Interviewer: The target is a bacterial Ig domain-containing protein, with this sequence: MARFPTLGPGDKVRDKHLPDRLTEESLDSSYAPVSRAAKNPDEIAVGAITRSANGAATGFSVVWDDGATGVFVGTESTTTPGAIDSYTVTHVLGGVTTTYTQPALTRNASGAVTARPAMTVS

The starting design is an 83-residue minibinder: DDEIRELAREAAEEILEGELRGYKVVHAFFWVPKLPGGIAELTVMVIAEKDGKKRAESRVLEIPKKRAEKYIDSQPYSIFKNQ

In silico complex, binder last:
């Protein structure tokens, strides 16, 4: 019996638990046809992952479910080693780039997130 | 699915019922950066759209590292496959 998760500011009590998809049946061999067999079904990162000295994943390429490509870039926390305080993820499809940004999280002295700024899209 | 994936799904659903209410999910994924000590962060991100406008929102949950070893510092995982 484990005490988790810890709710930070902006997190909400969950009142809906039901999965409404048939994803497990779609994991089969047909899920990754020849034209899309480049990655495992539920992983979105491809290739090498750039890591800080503390192991934080600060950069990697992604492939989205719609076939778009992109790049994740994360900025490691200066106060909580191994944590990522801000990041961007890009979605590039048909030459159009959308950037999703998490502005820097606020953390307490223990490293727990106490404020989560709204993400932005550009 | 396991306990971590269930937590990620619940967090994504809360976002879709809250900040992103009325938006249709486009992508959702989670990853687990580690923190000092015995704690990891389950980070959930949801991207959704309504009438061509896209938004994203996130959640951050602390979890024991031992419960999340499979996912710690790996890479992001899709929450809703084949969306």
């Amino acid at each position: 019996m484990a005490r988790f998760p810890t709710l930070g500011p902006g997190d909400k009590v969950r009142d809906k638990h039901l999965p409404d998809r048939l994803t497990e049946e779609s994991l089969d061999s047909s899920y990754a046809p020849v034209s899309r067999a480049a990655k495992n079904p539920d992983e979105i990162a491809v290739g090498a992952i750039t890591r800080s000295a503390n192991g934080a994943a600060t950069g990697f390429s992604v492939v989205w479910d719609d076939g778009a490509t992109g790049v994740f870039v994360g900025t490691e926390s200066t106060t909580t080693p191994g944590a990522i305080d801000s990041y961007t993820v890009t979605h590039v499809l048909g030459g159009v780039t959308t950037t999703y940004t998490q502005p820097a999280l606020t953390r307490n002295a223990s490293g727990a997130v106490t404020a989560r700024p709204a993400m932005t899209v550009s | 699915d396991d306990e971590i994936r269930e937590l990620a799904r619940e967090a994504a659903e809360e976002i879709l019922e809250g900040e992103l209410r009325g938006y249709k999910v486009v992508h959702a994924f989670f990853w687990v950066p580690k923190l000092p000590g015995g704690i990891a962060e389950l980070t959930v991100m949801v991207i959704a759209e309504k009438d061509g406008k896209k938004r994203a929102e996130s959640r951050v949950l602390e979890i024991p590292k031992k419960r999340a070893e499979k996912y710690i510092d790996s890479q992001p995982y899709s929450i809703f496959k084949n969306q």

Where do they meet?

Designer: Every complex here is a computed model, so contacts and binding outcomes alike are predicted rather than measured. The binder's three strands cover a hydrophobic surface that includes the target's Ile44, Trp64, Phe72, Tyr87, Val89, Tyr100 and Met119. A binder loop runs along target residues Asp42 to Ala45, and salt bridges reach the target's Asp42, Arg107 and Arg116.

Interviewer: Call the best design so far the template, with each mutant built on it and compared with it. What does K34R+E62L do?

Designer: The binder's Lys34 grazes the target around Gly55 and Gly82, and its Glu62 grazes target Ala112. The pair is predicted to weaken binding greatly. No reliable pose emerges, so there are no new contacts to explain why.

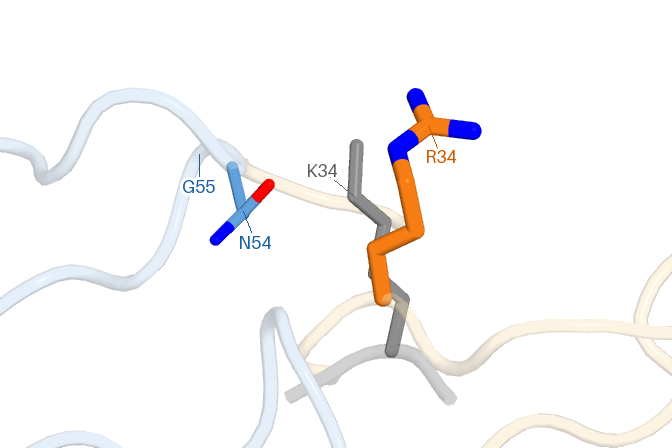
K34R is shown near target Asn54 and Gly55, with the old side chain gray, the new one orange and target residues blue. The close-ups each come from a single predicted structure, whose polar contacts are dashed; the text counts only contacts that most of the models share.

Interviewer: And E57Q+N82I?

Designer: Glu57, on the binder's third strand, forms a salt bridge with target Arg116 and rests against Ala118, while binder Asn82 brushes target Asp65. Predicted binding is reduced. Gln57 only hydrogen-bonds to Arg116, and Ile82 makes no lasting contact. Losing the charge pair is a plausible cause, though the replacements aren't separated.

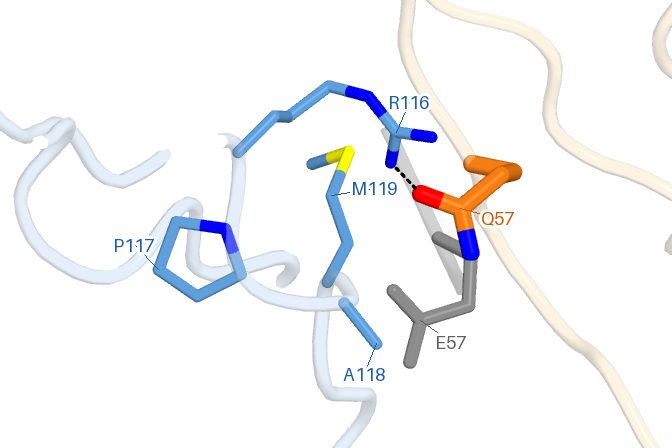
E57Q is shown with target residues Arg116 to Met119.

Interviewer: What about E3K+R5Y, in the first helix?

Designer: Glu3 has no stable partner, while Arg5 makes a salt bridge with target Asp42. This mutant is a poorer predicted binder. Lys3 stays free, and Tyr5 touches and hydrogen-bonds to Asp42, perhaps an inadequate substitute for a positive charge.

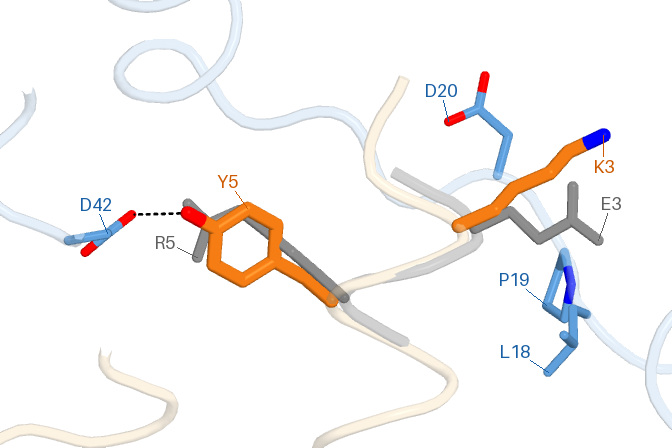
E3K+R5Y is shown near target Leu18, Asp20 and Asp42, with the old binder overlaid on the new pose.

Interviewer: How does M45A+E62D fare?

Designer: Met45, on the second strand, lies against the target's Tyr87, Val89, Tyr100 and Met119, while Glu62 skims target Ala112. The mutant is expected to be a weaker binder. Ala45 reaches only Met119, and Asp62 has no regular partner. Alanine probably leaves the hydrophobic patch underfilled.

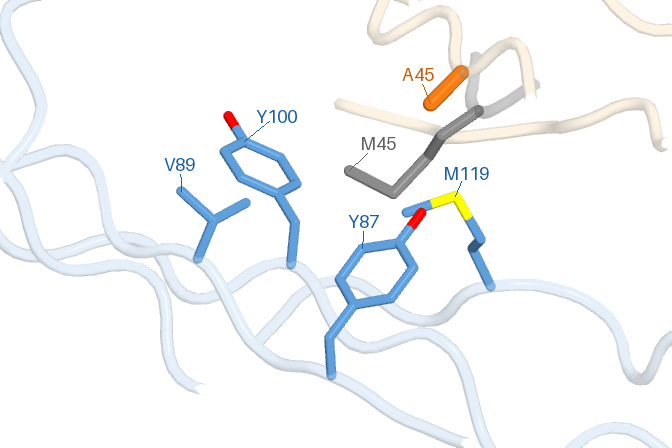
M45A is shown among target Tyr87, Val89, Tyr100 and Met119.

Interviewer: And E14Y+F29L?

Designer: Glu14 has no lasting target contact, and Phe29, on the first strand, leans on target Ile44 and Trp64. The pair is predicted to weaken binding. Tyr14 finds no partner, and Leu29 keeps the same neighbors, but the binder shifts and its Met45 leaves target Val89. Leucine may fill the space less well than a ring.

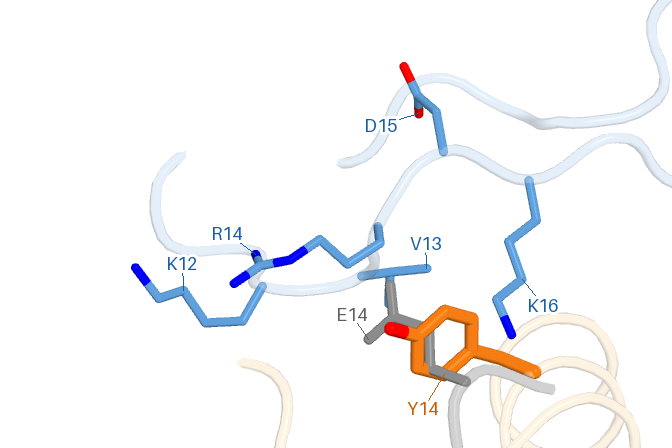
E14Y is shown with target residues Lys12 to Lys16.

Interviewer: What happens with P33N+D73E?

Designer: Pro33 lightly touches target Gly82, and Asp73 hydrogen-bonds through its backbone to target Arg51. Predicted binding is improved, and this becomes the template. Asn33 grazes target Gly82 and Ile84, Glu73 keeps the backbone bond, and binder His27 gains a hydrogen bond to target Asp65. Local contacts hardly change, so the benefit may come from the shifted pose.

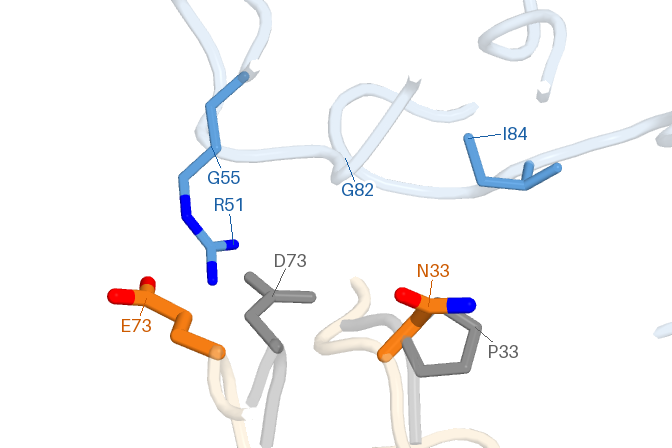
P33N+D73E is shown with target Arg51, Gly55, Gly82 and Ile84.

Interviewer: What about M45Y+A56S?

Designer: In this template, Met45 contacts target Val89 and Met119, and Ala56 contacts target Tyr100 and Met119. Predicted binding is sharply reduced, and the binder can't be placed with confidence. Tyrosine may crowd the patch, or serine may be too polar for it.

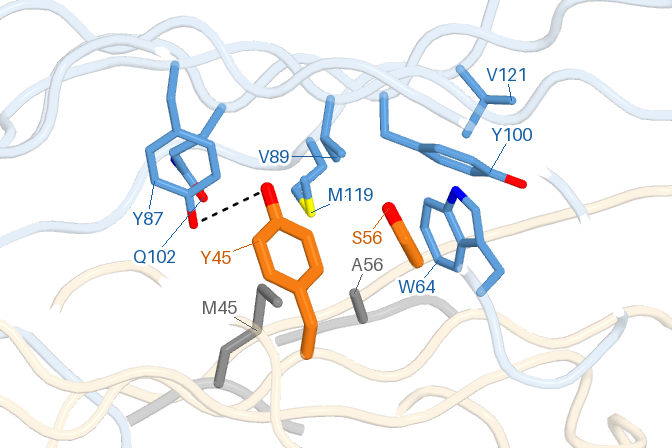
M45Y+A56S is shown among target residues including Val89, Tyr100 and Met119.

Interviewer: And E19L alone?

Designer: Glu19, in a binder loop, currently just reaches target Arg116. The mutant is a poorer predicted binder. Leu19 also grazes Arg116, while the binder moves and its first helix picks up target Leu18 and Tyr31. A negative charge near that arginine probably helps even without close contact.

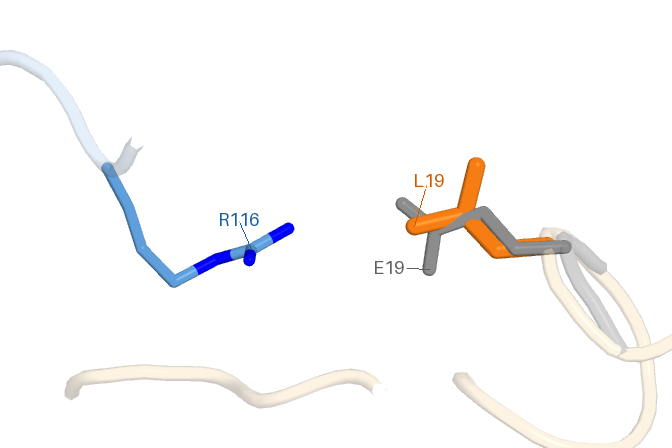
E19L is shown near target Arg116, with the old binder overlaid on the new pose.

Interviewer: What does R67M do?

Designer: Arg67, in the second helix, brushes target Phe4. Predicted binding is essentially unchanged, so the template stays. Met67 has no steady partner. Binder Phe30 gains contact with target Lys39 while binder Ala56 leaves target Tyr100, so gains and losses may cancel.

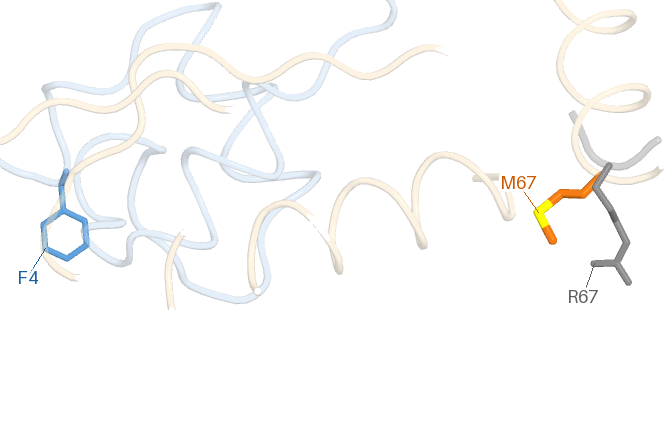
R67M is shown near target Phe4.

Interviewer: How about P76M?

Designer: Pro76, in the loop along the target, sits against target Ile44 and Phe60 and shares a backbone hydrogen bond with Ile44. The replacement is predicted to strengthen binding and is carried forward. Yet in the shifted pose Met76 loses those contacts and only skims target Val62 and Val89. The contacts don't explain the gain.

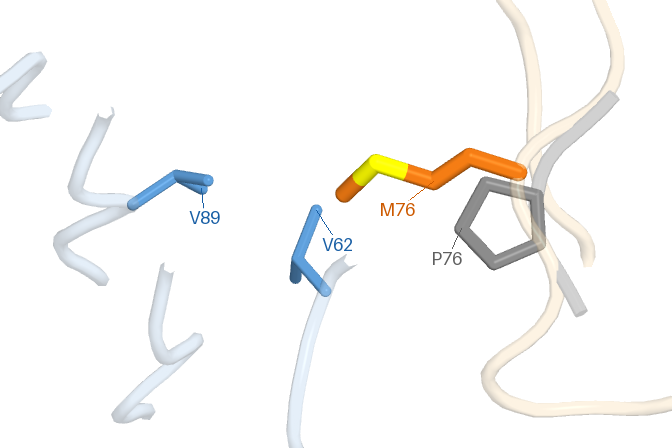
P76M is shown near target Val62 and Val89, with the old binder overlaid on the new pose.

Interviewer: And H27R+A56L?

Designer: His27 rests on target Trp64 and hydrogen-bonds to Asp65, while binder Ala56 touches target Met119. This mutant is expected to be a much weaker binder, with no trustworthy pose. Both new side chains are larger, so crowding is possible at either position.

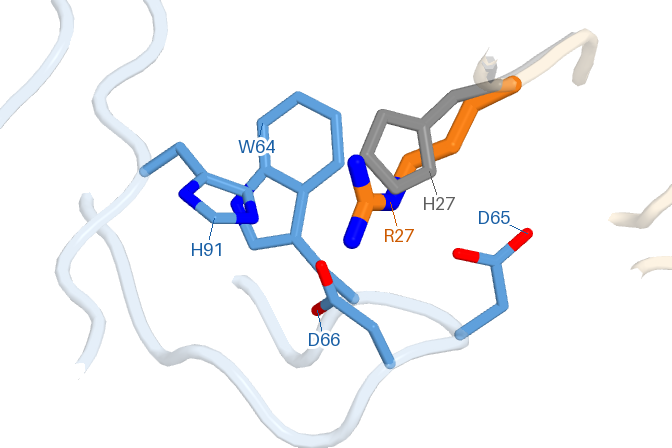
H27R is shown near target Trp64, Asp65, Asp66 and His91, with the mutant overlaid on the template's pose.

Interviewer: What comes of S78H?

Designer: Ser78 now makes only glancing contact with target Asp65. The mutant is a better predicted binder and becomes the template. His78 hydrogen-bonds to Asp65, lies against target Asp42 and Ile44, and pairs backbones with Asp42. Binder Gln75 also gains hydrogen bonds to the backbone of target Ile44 and Ala45. A larger polar side chain seems to anchor the loop.

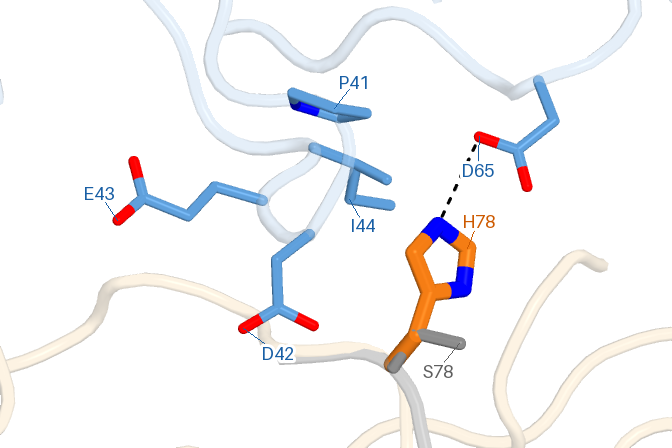
S78H is shown with target Asp42, Ile44 and Asp65, with the old binder overlaid on the new pose.

Interviewer: And S58Y+N82R?

Designer: Ser58 hydrogen-bonds to target Gln102 and, through its backbone, to Arg116. Binder Asn82 has no lasting contact. Predicted binding is greatly reduced. Arg82 stays free, while Tyr58 touches more of the target, including Leu105, Pro117 and Met119. However, the Gln102 hydrogen bond disappears, as does binder Glu57's salt bridge to Arg116. The ring probably makes room for itself at the expense of more useful interactions.

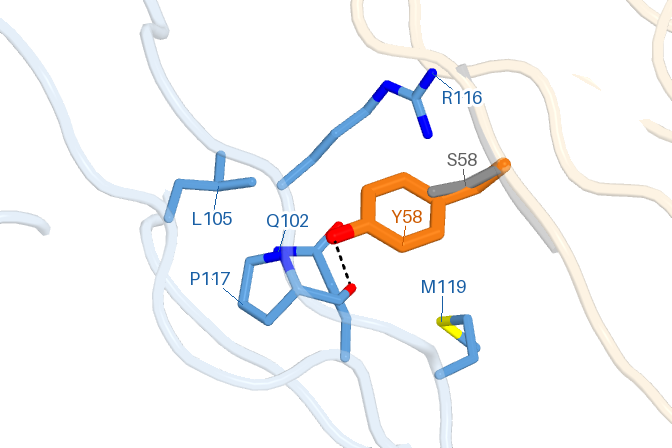
S58Y is shown among target Gln102, Leu105, Arg116 and Met119, with the old binder overlaid on the new pose.

Interviewer: What about V25P+S58T?

Designer: Val25, on the first strand, has no stable target partner, and Ser58 has those same bonds to Gln102 and Arg116. The pair is predicted to weaken binding. Thr58 keeps the backbone bond and touches target Met119 but loses the Gln102 bond. Pro25 also lacks a partner, but proline can distort a strand, so either replacement could be responsible.

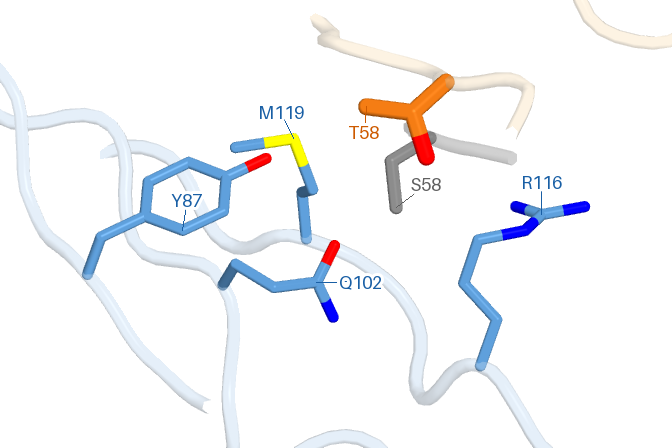
S58T is shown with target Tyr87, Gln102, Arg116 and Met119.

Interviewer: How does Q75G fare?

Designer: Gln75 lies against target Glu43 and Ala45, hydrogen-bonding to Glu43 and the backbone of Ile44 and Ala45. The mutant is a far poorer predicted binder. Gly75 merely brushes Glu43 and Ala45. Removing the side chain costs those bonds and probably loosens the loop.

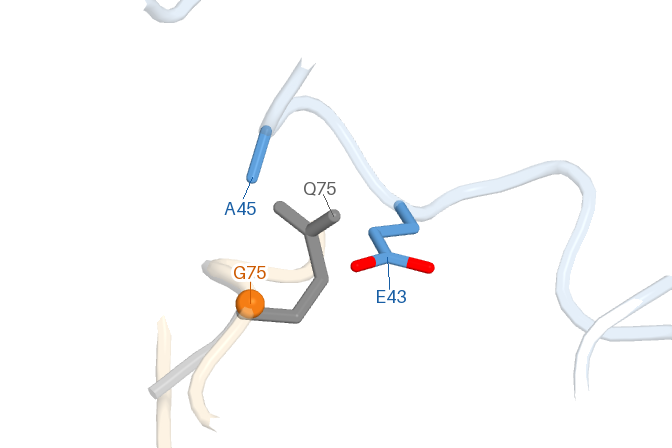
Q75G is shown near target Glu43 and Ala45, with the old binder overlaid on the new pose.

Interviewer: And W31M?

Designer: Trp31, on the first strand, presses against target Phe72 and Tyr87. The replacement is predicted to weaken binding severely. Met31 touches the same residues in a shifted pose, so its partners alone don't explain the loss. A thin, flexible chain presumably can't cover those aromatics as a broad ring does.

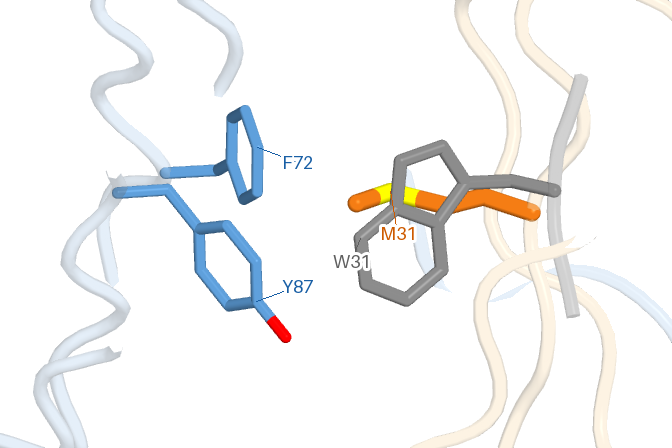
W31M is shown with target Phe72 and Tyr87.

Interviewer: What does L35I+E57D do?

Designer: Leu35 touches target Ala83, and Glu57 pairs with target Arg116 and rests on Ala118. This mutant is expected to be a stronger binder and becomes the template. Ile35 reaches target Thr80 as well as Ala83, while Asp57 keeps the salt bridge. As the pose adjusts, binder Asn33 bonds to the backbone of target Ala57, though binder Gln75 loses some contacts. Better packing with the charge preserved may explain it, but neither replacement can take sole credit.

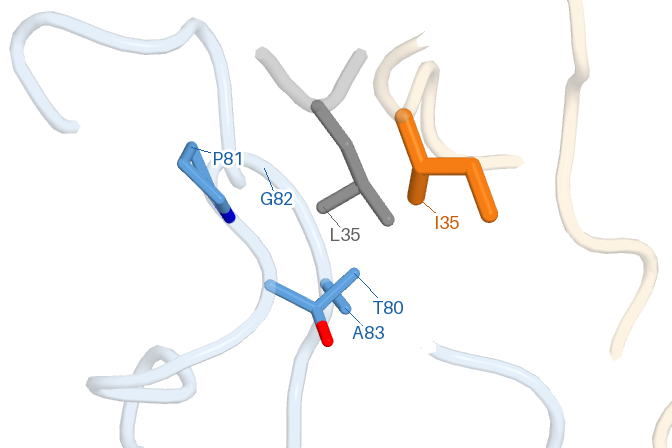
L35I is shown with target residues Thr80 to Ala83.

Interviewer: And D1S+E10D?

Designer: Neither Asp1, at the binder's tip, nor Glu10, in its first helix, holds on to the target. Predicted binding is about the same, and the template stays. The new residues have no steady partners either, which probably explains the indifference.

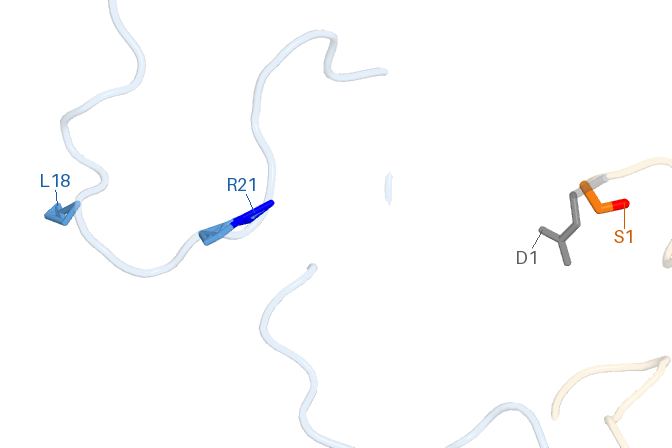
D1S is shown with target Leu18 and Arg21.

Interviewer: Which design is best overall?

Designer: The one carrying P33N+L35I+E57D+D73E+P76M+S78H. It is a far better predicted binder than the start, with a confidently modeled interface. Its sequence is: DDEIRELAREAAEEILEGELRGYKVVHAFFWVNKIPGGIAELTVMVIAEKDGKKRADSRVLEIPKKRAEKYIESQMYHIFKNQ

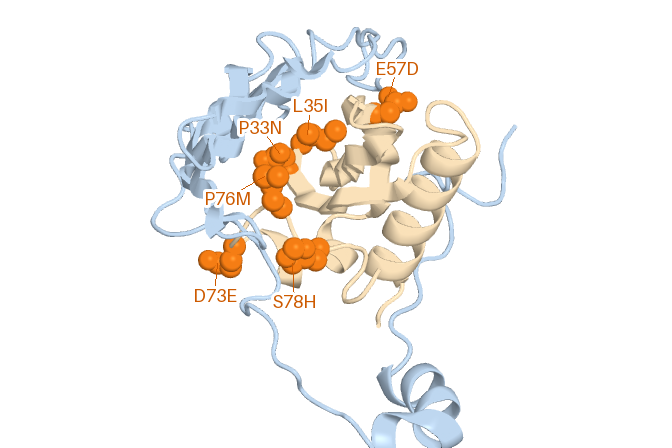
The whole final complex shows the target in pale blue and the binder in pale orange, with side chains that differ from the start as orange spheres.

Interviewer: So what does this target want from a binder?

Designer: The predictions favor a closely fitted hydrophobic face on the strands. The clearest case is a large aromatic at binder position 31, against target Phe72 and Tyr87. Paired replacements also point, less firmly, to phenylalanine at 29 against target Ile44 and Trp64, methionine at 45 and alanine at 56 against target Met119, and isoleucine at 35 by target Thr80 and Ala83.

In the loop, they favor Gln75, Met76 and His78. In the final model, Gln75 lies against target Ile49, Ala57 and Phe60, Met76 settles against target Ile44, Phe60 and Val89, and His78 links target Asp42 and Asp65. Around target Arg116, they favor acidic residues at binder positions 19 and 57, with a small serine at 58 to bond to target Gln102. Binder Arg5 supplies the opposite charge for target Asp42.

They argue against removing those charges, putting glycine at 75 or giving up the ring at 31, and probably against added bulk at 45, 56 or 58, even where a larger side chain touches more of the target.